Reading the interface between a nanobody and a helix-turn-helix protein

The starting design is a nanobody that lays its three binding loops against a helical face of its target, a helix-turn-helix domain-containing protein from Eubacteriales.

Target sequence: MSAHELVKRIRLSLGLSQMAFAQQMHVSFSTISRWENGHAQPNRLAIITLIDLCQKEQTCLELLPDLQVLSGNKSILS

Starting nanobody: QVQLQESGGGLVAAGGSLRLSCAASGNINDLLIIGWYRQAPGKERELVASISVLGRTSYADSVKGRFTISRDNAKNTVYLAMASLKPEDTAVYYCAASDDIRGLIYPGNPRFYDYWGQGTQVTVSS

The predicted pose of the binder on its target:
């Protein structure tokens, strides 16, 4: 699953607007927009925050393996 | 490299309280999850409580409402406040930590914790 699809799916599963999601993620609205449009990638702290938020709300738990892959893609160019 | 040191264990009567401390040698903000495990004689280690780098707590069903995990970043220390103790809580309690995302996703799997304390004995008499 692409990073932009994953981020958007998590937000919708949490039932949040992009503005409310930005507040929960401690980033700007424009950052959320760029993540969901594929113009930027969430960094490691953002991925950790997404995992923690899914765990806290007990939703989108089926997406946690995709977040792990996004965070730990260590061997693409080794 | 993180070293963990538990303290605060001891003998307590049933219904009593104890507070365990876990002091870390490194900055606890570099750890994604910190947990308290316990192991009774002849049993496997089990996760009792965990706290994430962002402050999210989780508890085993057997201790919910009785135990509270907390962290003090200024003191680089994690606490386990144990109340209404039962003889069944008798165990060696271990502080464990992970800087691995798999530990954050699966906090009940001890294989994802790389840092362990030596353990502190808690004994609850009837």
């Amino acid at each position: 699953m692409s990073a932009h699809e994953l981020v958007k799916r998590i937000r919708l599963s949490l039932g949040l607007s992009q503005m409310a999601f930005a507040q929960q993620m401690h980033v700007s609205f424009s950052t959320i927009s760029r993540w969901e449009n594929g113009h930027a990638q969430p960094n490691r702290l953002a991925i950790i925050t997404l995992i923690d938020l899914c765990q806290k709300e007990q939703t989108c738990l089926e997406l946690l393996p995709d977040l792990q892959v996004l965070s730990g893609n260590k061997s693409i160019l080794s | 490299q993180v070293q963990l040191q538990e303290s605060g264990g001891g003998l307590v009567a049933a219904g009593g309280s104890l507070r365990l401390s876990c002091a870390a040698s490194g900055n606890i903000n570099d750890l994604l999850i910190i947990g308290w495990y316990r192991q009774a004689p002849g049993k496997e280690r089990e996760l009792v409580a965990s706290i994430s780098v962002l402050g999210r707590t989780s508890y085993a069903d057997s201790v919910k409402g009785r135990f509270t995990i907390s962290r003090d970043n200024a003191k680089n220390t994690v606490y386990l406040a144990m109340a209404s103790l039962k003889p069944e809580d008798t165990a060696v309690y271990y502080c464990a930590a992970s800087d691995d995302i798999r530990g954050l996703i699966y906090p009940g799997n001890p294989r994802f914790y790389d840092y362990w304390g030596q353990g502190t004995q808690v004994t609850v008499s009837s």

Residues are numbered sequentially along each chain, without an antibody numbering scheme. All structures and binding outcomes here come from computation, and none from measurement.

CDR1 rests L32 on the target's I48. CDR2 gathers around the target's D52, using S52, L54 and R56. CDR3 brings I101, R102, L104 and I105 to a largely nonpolar patch formed by the target's I48, I51, L64 and Q68. Each variant is built on the current lead and compared with it, beginning with this design.

1. Can L104D put a charge where CDR3's leucine packs on the target's I48 and I51 and makes a backbone hydrogen bond to Q55? The edit is predicted to be severely damaging, and no reliable pose emerges. A carboxylate probably gives up water here with nothing in return from the two isoleucines.

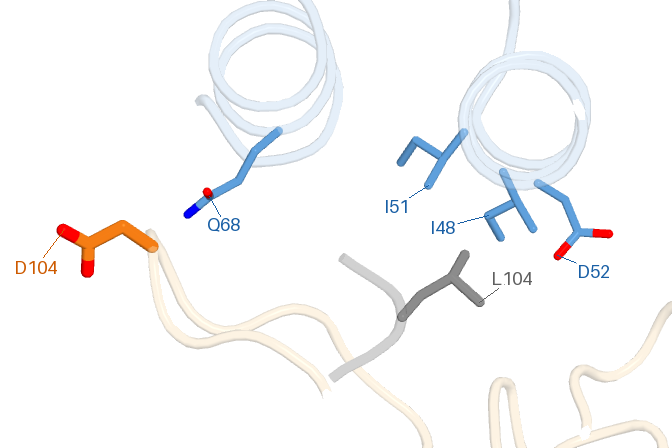
L104D overlaid on the earlier pose near target I48, I51 and D52, with the old side chain gray, the new one orange and target residues blue. In every panel, a dashed line is a polar contact in that particular model; the discussion ignores those that don't recur across predictions.

2. What happens with R56D and Y106V, when the arginine lies against the target's D52, Q55 and K56 and the tyrosine only grazes its P65? The pair is predicted to be very damaging, leaving the pose uncertain. Aspartate may repel the target's D52, though the valine could contribute too.

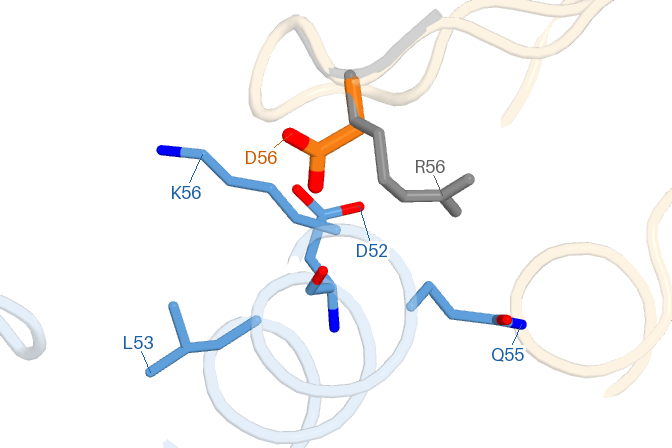
R56D overlaid on the earlier pose beside target D52, Q55 and K56.

3. Do neutral polar groups suit CDR3? I101Q replaces a contact with the target's I51 and Q68, and L104T alters the leucine on its I48 and I51. This variant is predicted to be severely damaging. It has no dependable pose, plausibly because both edits remove hydrocarbon that covers the target's isoleucines.

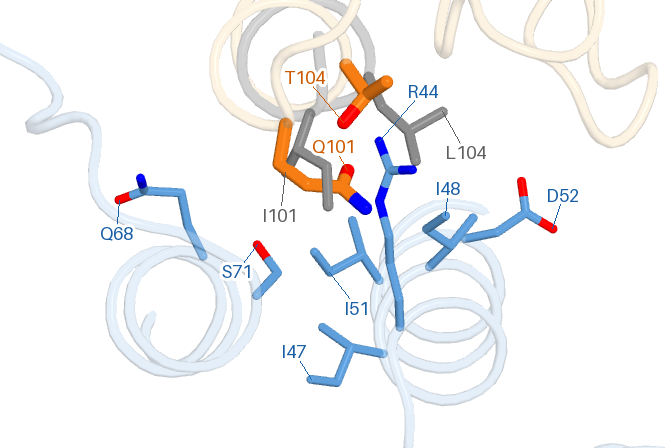
I101Q and L104T near target I48, I51 and Q68.

4. How do rings fare, with L32W at CDR1's contact with the target's I48 and R56H beside its D52, Q55 and K56? Together they are predicted to be highly damaging, and the nanobody cannot be placed with confidence. Either rigid ring might fit poorly where a flexible chain sat.

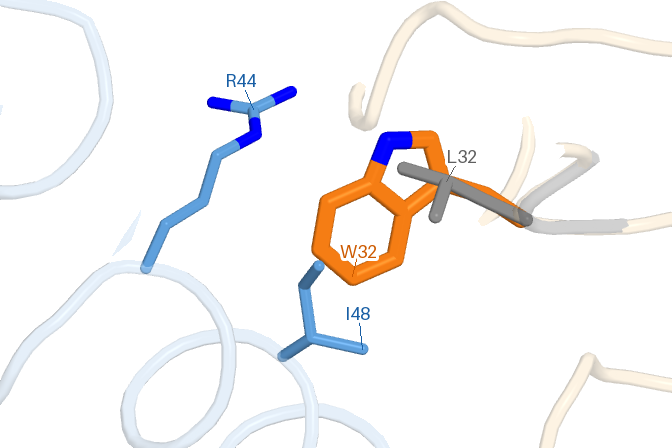
L32W overlaid on the earlier pose near target R44 and I48.

5. What of S52Y with L104N, changing the serine that hydrogen bonds to the target's D52 and the leucine on its I48 and I51? The combination is predicted to be very damaging. No trustworthy pose remains. Asparagine is close to leucine in size but polar, and tyrosine probably cannot reproduce serine's short bond.

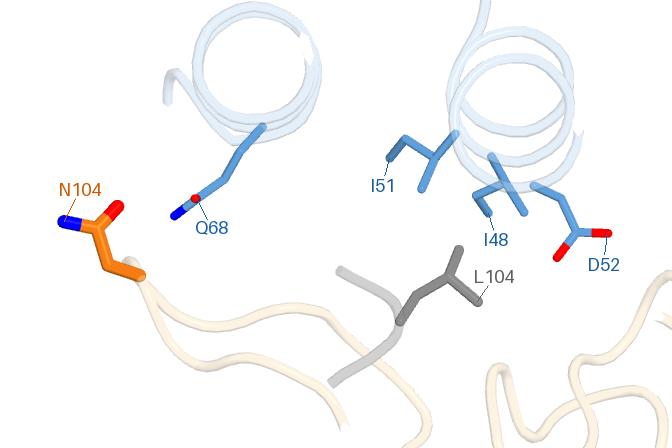
L104N overlaid on the earlier pose near target I48, I51 and D52.

6. Will CDR2 accept S52P and L54F, where serine bonds to the target's D52 and leucine packs on its T49 and D52? These edits are predicted to be severely damaging, with no settled pose. Proline lacks a hydroxyl and constrains the backbone, while phenylalanine needs extra room, so either could be responsible.

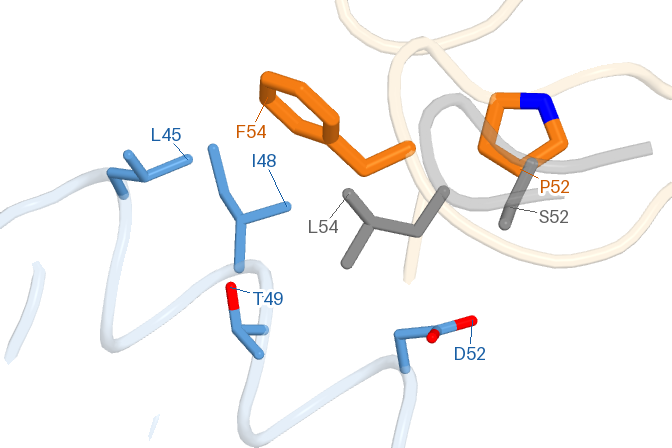
S52P and L54F near target I48, T49 and D52.

7. What follows from V53S and I105Y? The valine just brushes the target's I48, whereas the isoleucine packs on its I51, L64 and Q68 and bonds through the backbone to Q55. The variant is predicted to be damaging, and its placement is uncertain. Tyrosine may be too large for the space isoleucine fills.

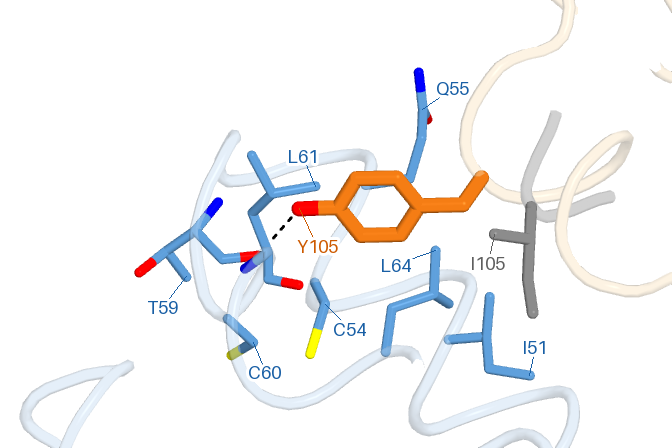
I105Y among target I51, Q55 and L64.

8. Can L104I and I105S reshape the two residues that share the target's I51 and bond to its Q55? They are predicted to be damaging and yield no reliable pose. Serine offers little nonpolar surface, and isoleucine branches nearer the backbone than leucine, which could disturb the packing.

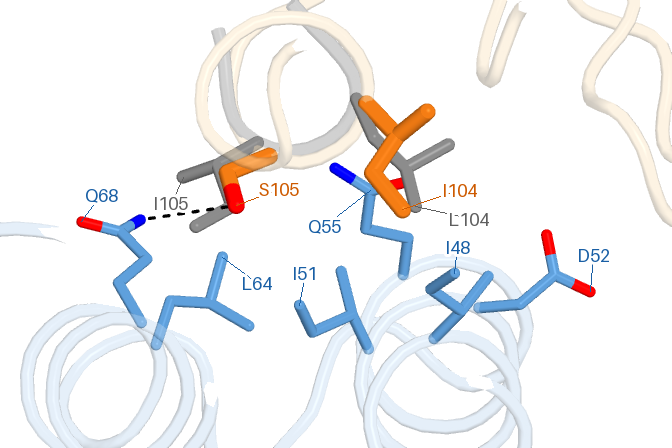
L104I and I105S near target I48, I51, Q55 and L64.

9. How about I105V with Y106H, trimming the isoleucine on the target's I51, L64 and Q68 and replacing the tyrosine that skims its P65? This pair is predicted to be damaging. V105 retains the target's I51, L64 and Q55 but loses Q68, and H106 only grazes its L77. These small shifts do not reveal which edit is costly.

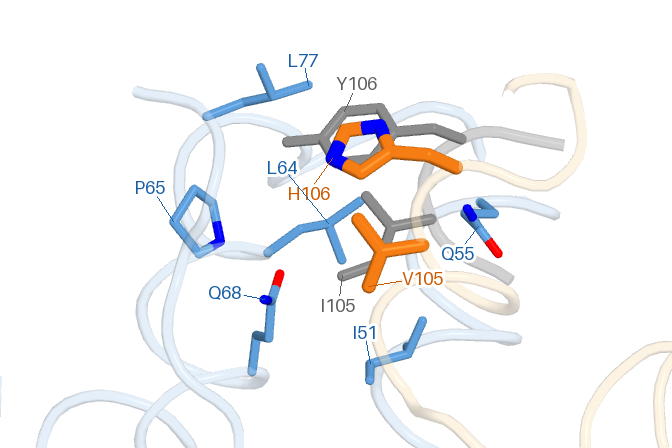
I105V and Y106H with target I51, Q55, L64, P65, Q68 and L77.

10. Does R56L suit the spot where arginine lies on the target's D52, Q55 and K56? The edit is predicted to be advantageous, and this variant becomes the current lead. Leucine touches the same residues. It may cover their carbon portions without bringing a positive charge near the target's K56.

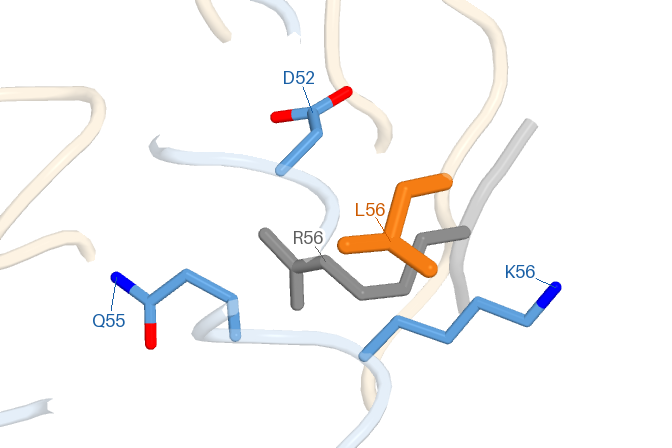
R56L against target D52, Q55 and K56.

11. What if S52G removes the hydroxyl bonded to the target's D52, while P107I replaces a proline that hardly meets its Q55? The exchange is predicted to be damaging. I107 now packs on the target's Q55, but G52 has no lasting contact and L104 leaves the target's I51. The new packing may not repay the missing hydrogen bond.

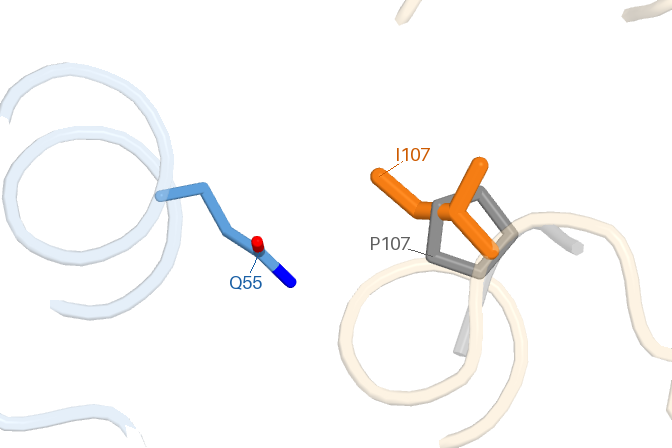
P107I beside target Q55.

12. Can L104V shorten the residue on the target's I48 and I51 while P107Y enlarges the one at the fringe of its Q55? The variant is predicted to be severely damaging, without a credible pose. Valine may fall short of the isoleucines, and losing proline may loosen the loop.

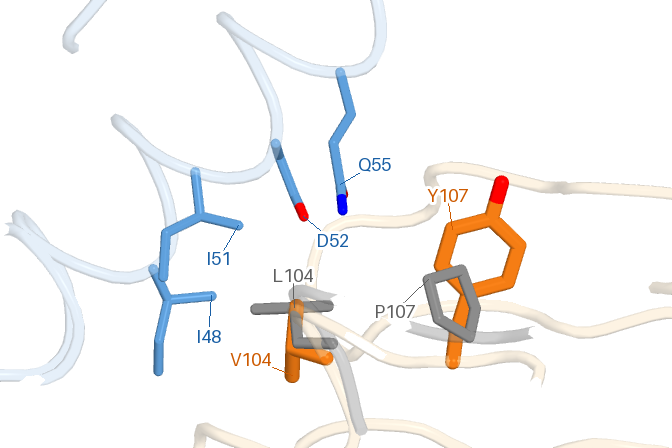
L104V and P107Y near target I48, I51 and Q55.

13. What does S52M do by itself, in place of the serine bonded to the target's D52? It is predicted to be very damaging. Methionine packs on the target's D52 and Q55, L54 gains its L45, and L104 loses its I51. A likely cost is that the target's carboxylate is covered after losing a hydrogen bond partner.

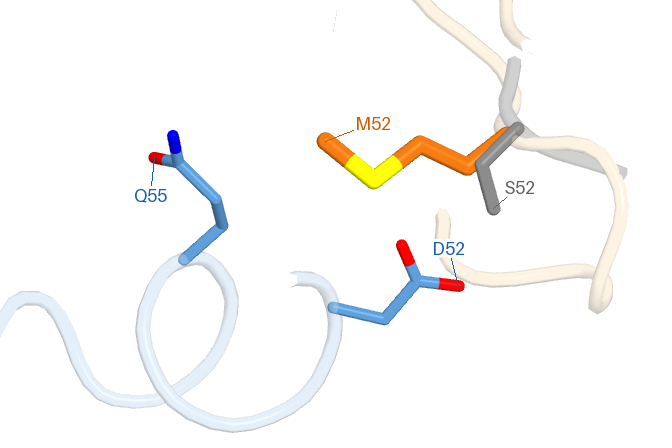
S52M beside target D52 and Q55.

14. Are D99E and I105T mild changes, given that the aspartate scarcely reaches the target's R44 and the isoleucine sits on its I51, L64 and Q68? They are predicted to be highly damaging, leaving no clear pose. Threonine keeps the branching but probably brings a hydroxyl into nonpolar surroundings. Glutamate's share is unknown.

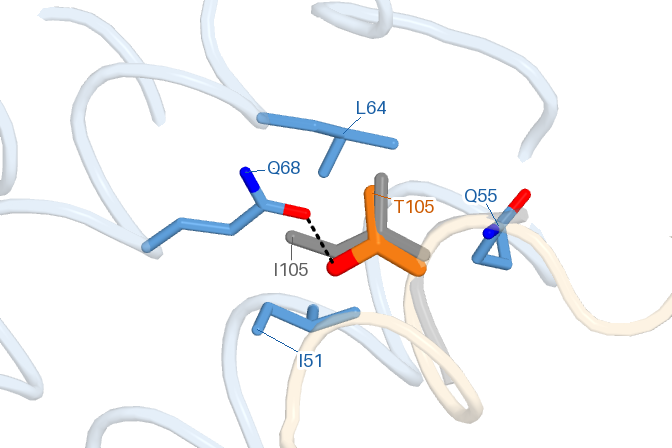
I105T near target I51, Q55, L64 and Q68.

15. Can S52V, a compact nonpolar substitute, stand in for the serine bonded to the target's D52? This single edit is predicted to be severely damaging, and no confident placement results. Valine cannot replace the hydroxyl, which again suggests that the target's D52 needs a polar partner.

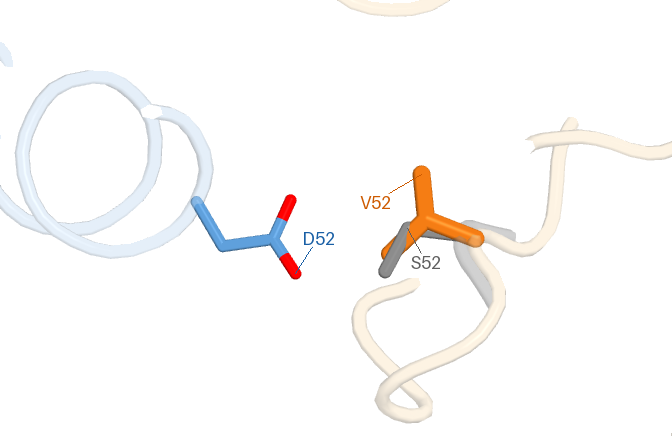
S52V beside target D52.

16. What comes of L56T and R102V, replacing the leucine on the target's D52, Q55 and K56 and the arginine on its Q68? The pair is predicted to be advantageous, and both edits enter the current lead. T56 hydrogen bonds to the target's D52 and packs on its K56, while V102 only brushes its Q68 and I76. I101 shifts from the target's I51 to R44 and I48, and L32 takes over from L54 on that I48. The added bond is a plausible benefit, although neither edit is isolated.

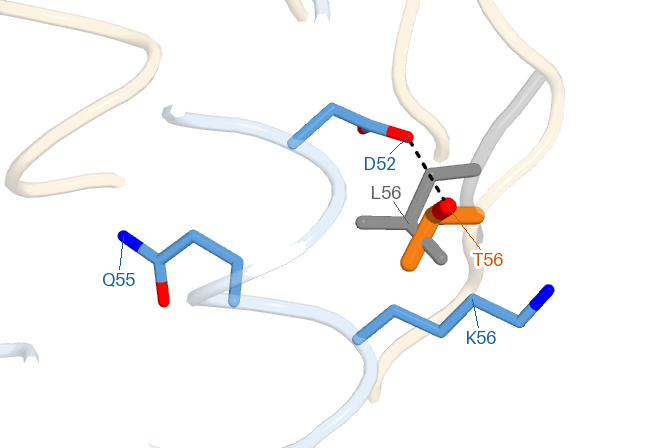
L56T with target D52, Q55 and K56.

17. Do V53I and V102R matter, when the two valines make only glancing contact, the first with the target's I48 and the second with its Q68 and I76? They are predicted to be tolerated, with essentially no change, so the current lead stays. R102 packs on the target's Q68 and I76, I53 remains peripheral, and L104 loses the target's I51. Both positions seem permissive, unless their effects cancel.

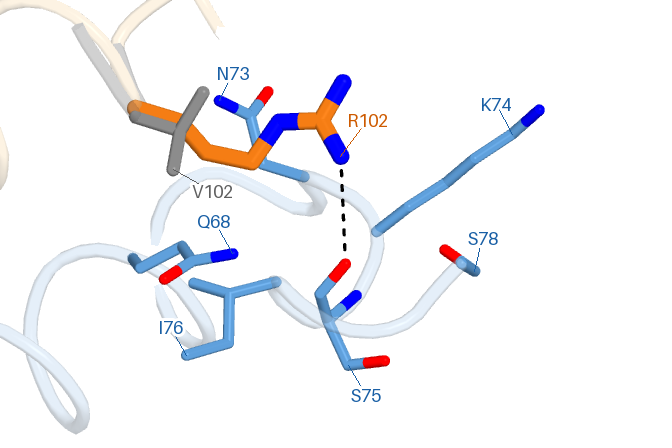
V102R near target Q68, N73 and I76.

18. How do S52M and I105V behave together, changing the serine bonded to the target's D52 and the isoleucine on its I51, L64 and Q68? They are predicted to be advantageous, and both are carried forward. M52 packs on the target's Q55, and V105 keeps the backbone bond to it while packing on the target's L64 and P65. L54 and P107 gain the target's I48 and Q55 respectively, and L104 loses its I51. Both edits appeared earlier in weaker variants. T56 may now satisfy the target's D52 and free position 52 for packing, though the valine's role cannot be separated.

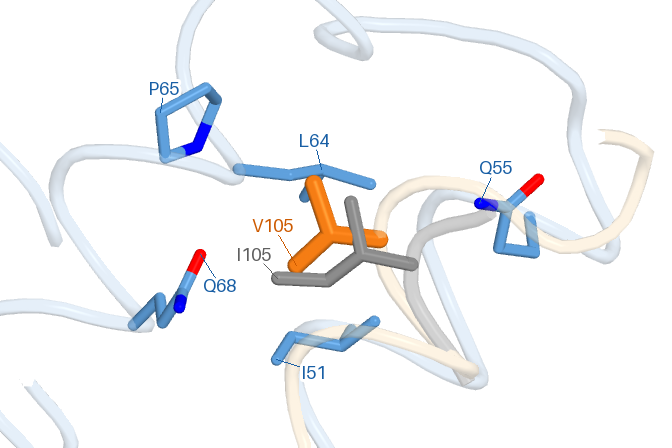
I105V among target I51, Q55, L64, P65 and Q68.

This variant is the best overall. It differs from the start by S52M, R56T, R102V and I105V, has a confidently modelled interface, and is predicted to bind far better.

Final nanobody: QVQLQESGGGLVAAGGSLRLSCAASGNINDLLIIGWYRQAPGKERELVASIMVLGTTSYADSVKGRFTISRDNAKNTVYLAMASLKPEDTAVYYCAASDDIVGLVYPGNPRFYDYWGQGTQVTVSS

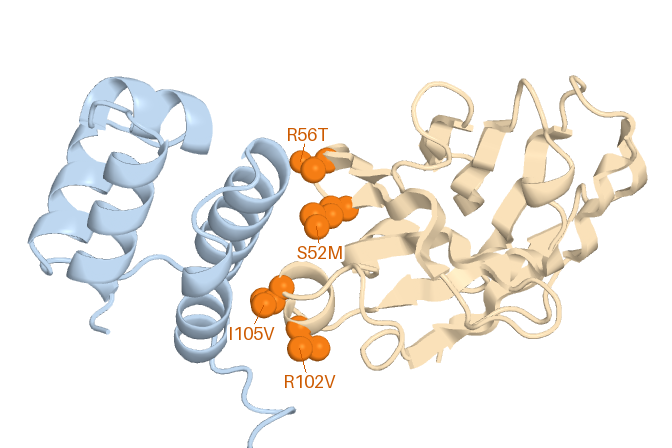
The whole final complex, with the target pale blue, the nanobody pale orange and side chains that differ from the start as orange spheres.

What does this target want? The predictions favor nonpolar cover for its I48, supplied by the nanobody's L32, L54, I101 and L104. They favor leucine at 104, since every variant replacing it fares worse, although only aspartate is tried alone. At 105 they favor isoleucine or valine against the target's L64, with the backbones of 104 and 105 bonded to its Q55. At the edge, the nanobody's D100 bonds to the target's N73, and V102 and F112 pack on its I76.

In CDR2, the predictions favor a small hydroxyl side chain for the target's D52, either serine at 52 or threonine at 56. Methionine at 52 is favored only alongside T56 and V105. They argue against leaving the target's D52 without a partner and against charge at 104. Less firmly, because those edits come in pairs, they also discourage polar or aromatic side chains at 105, polar ones at 101 and 104, and aspartate at 56.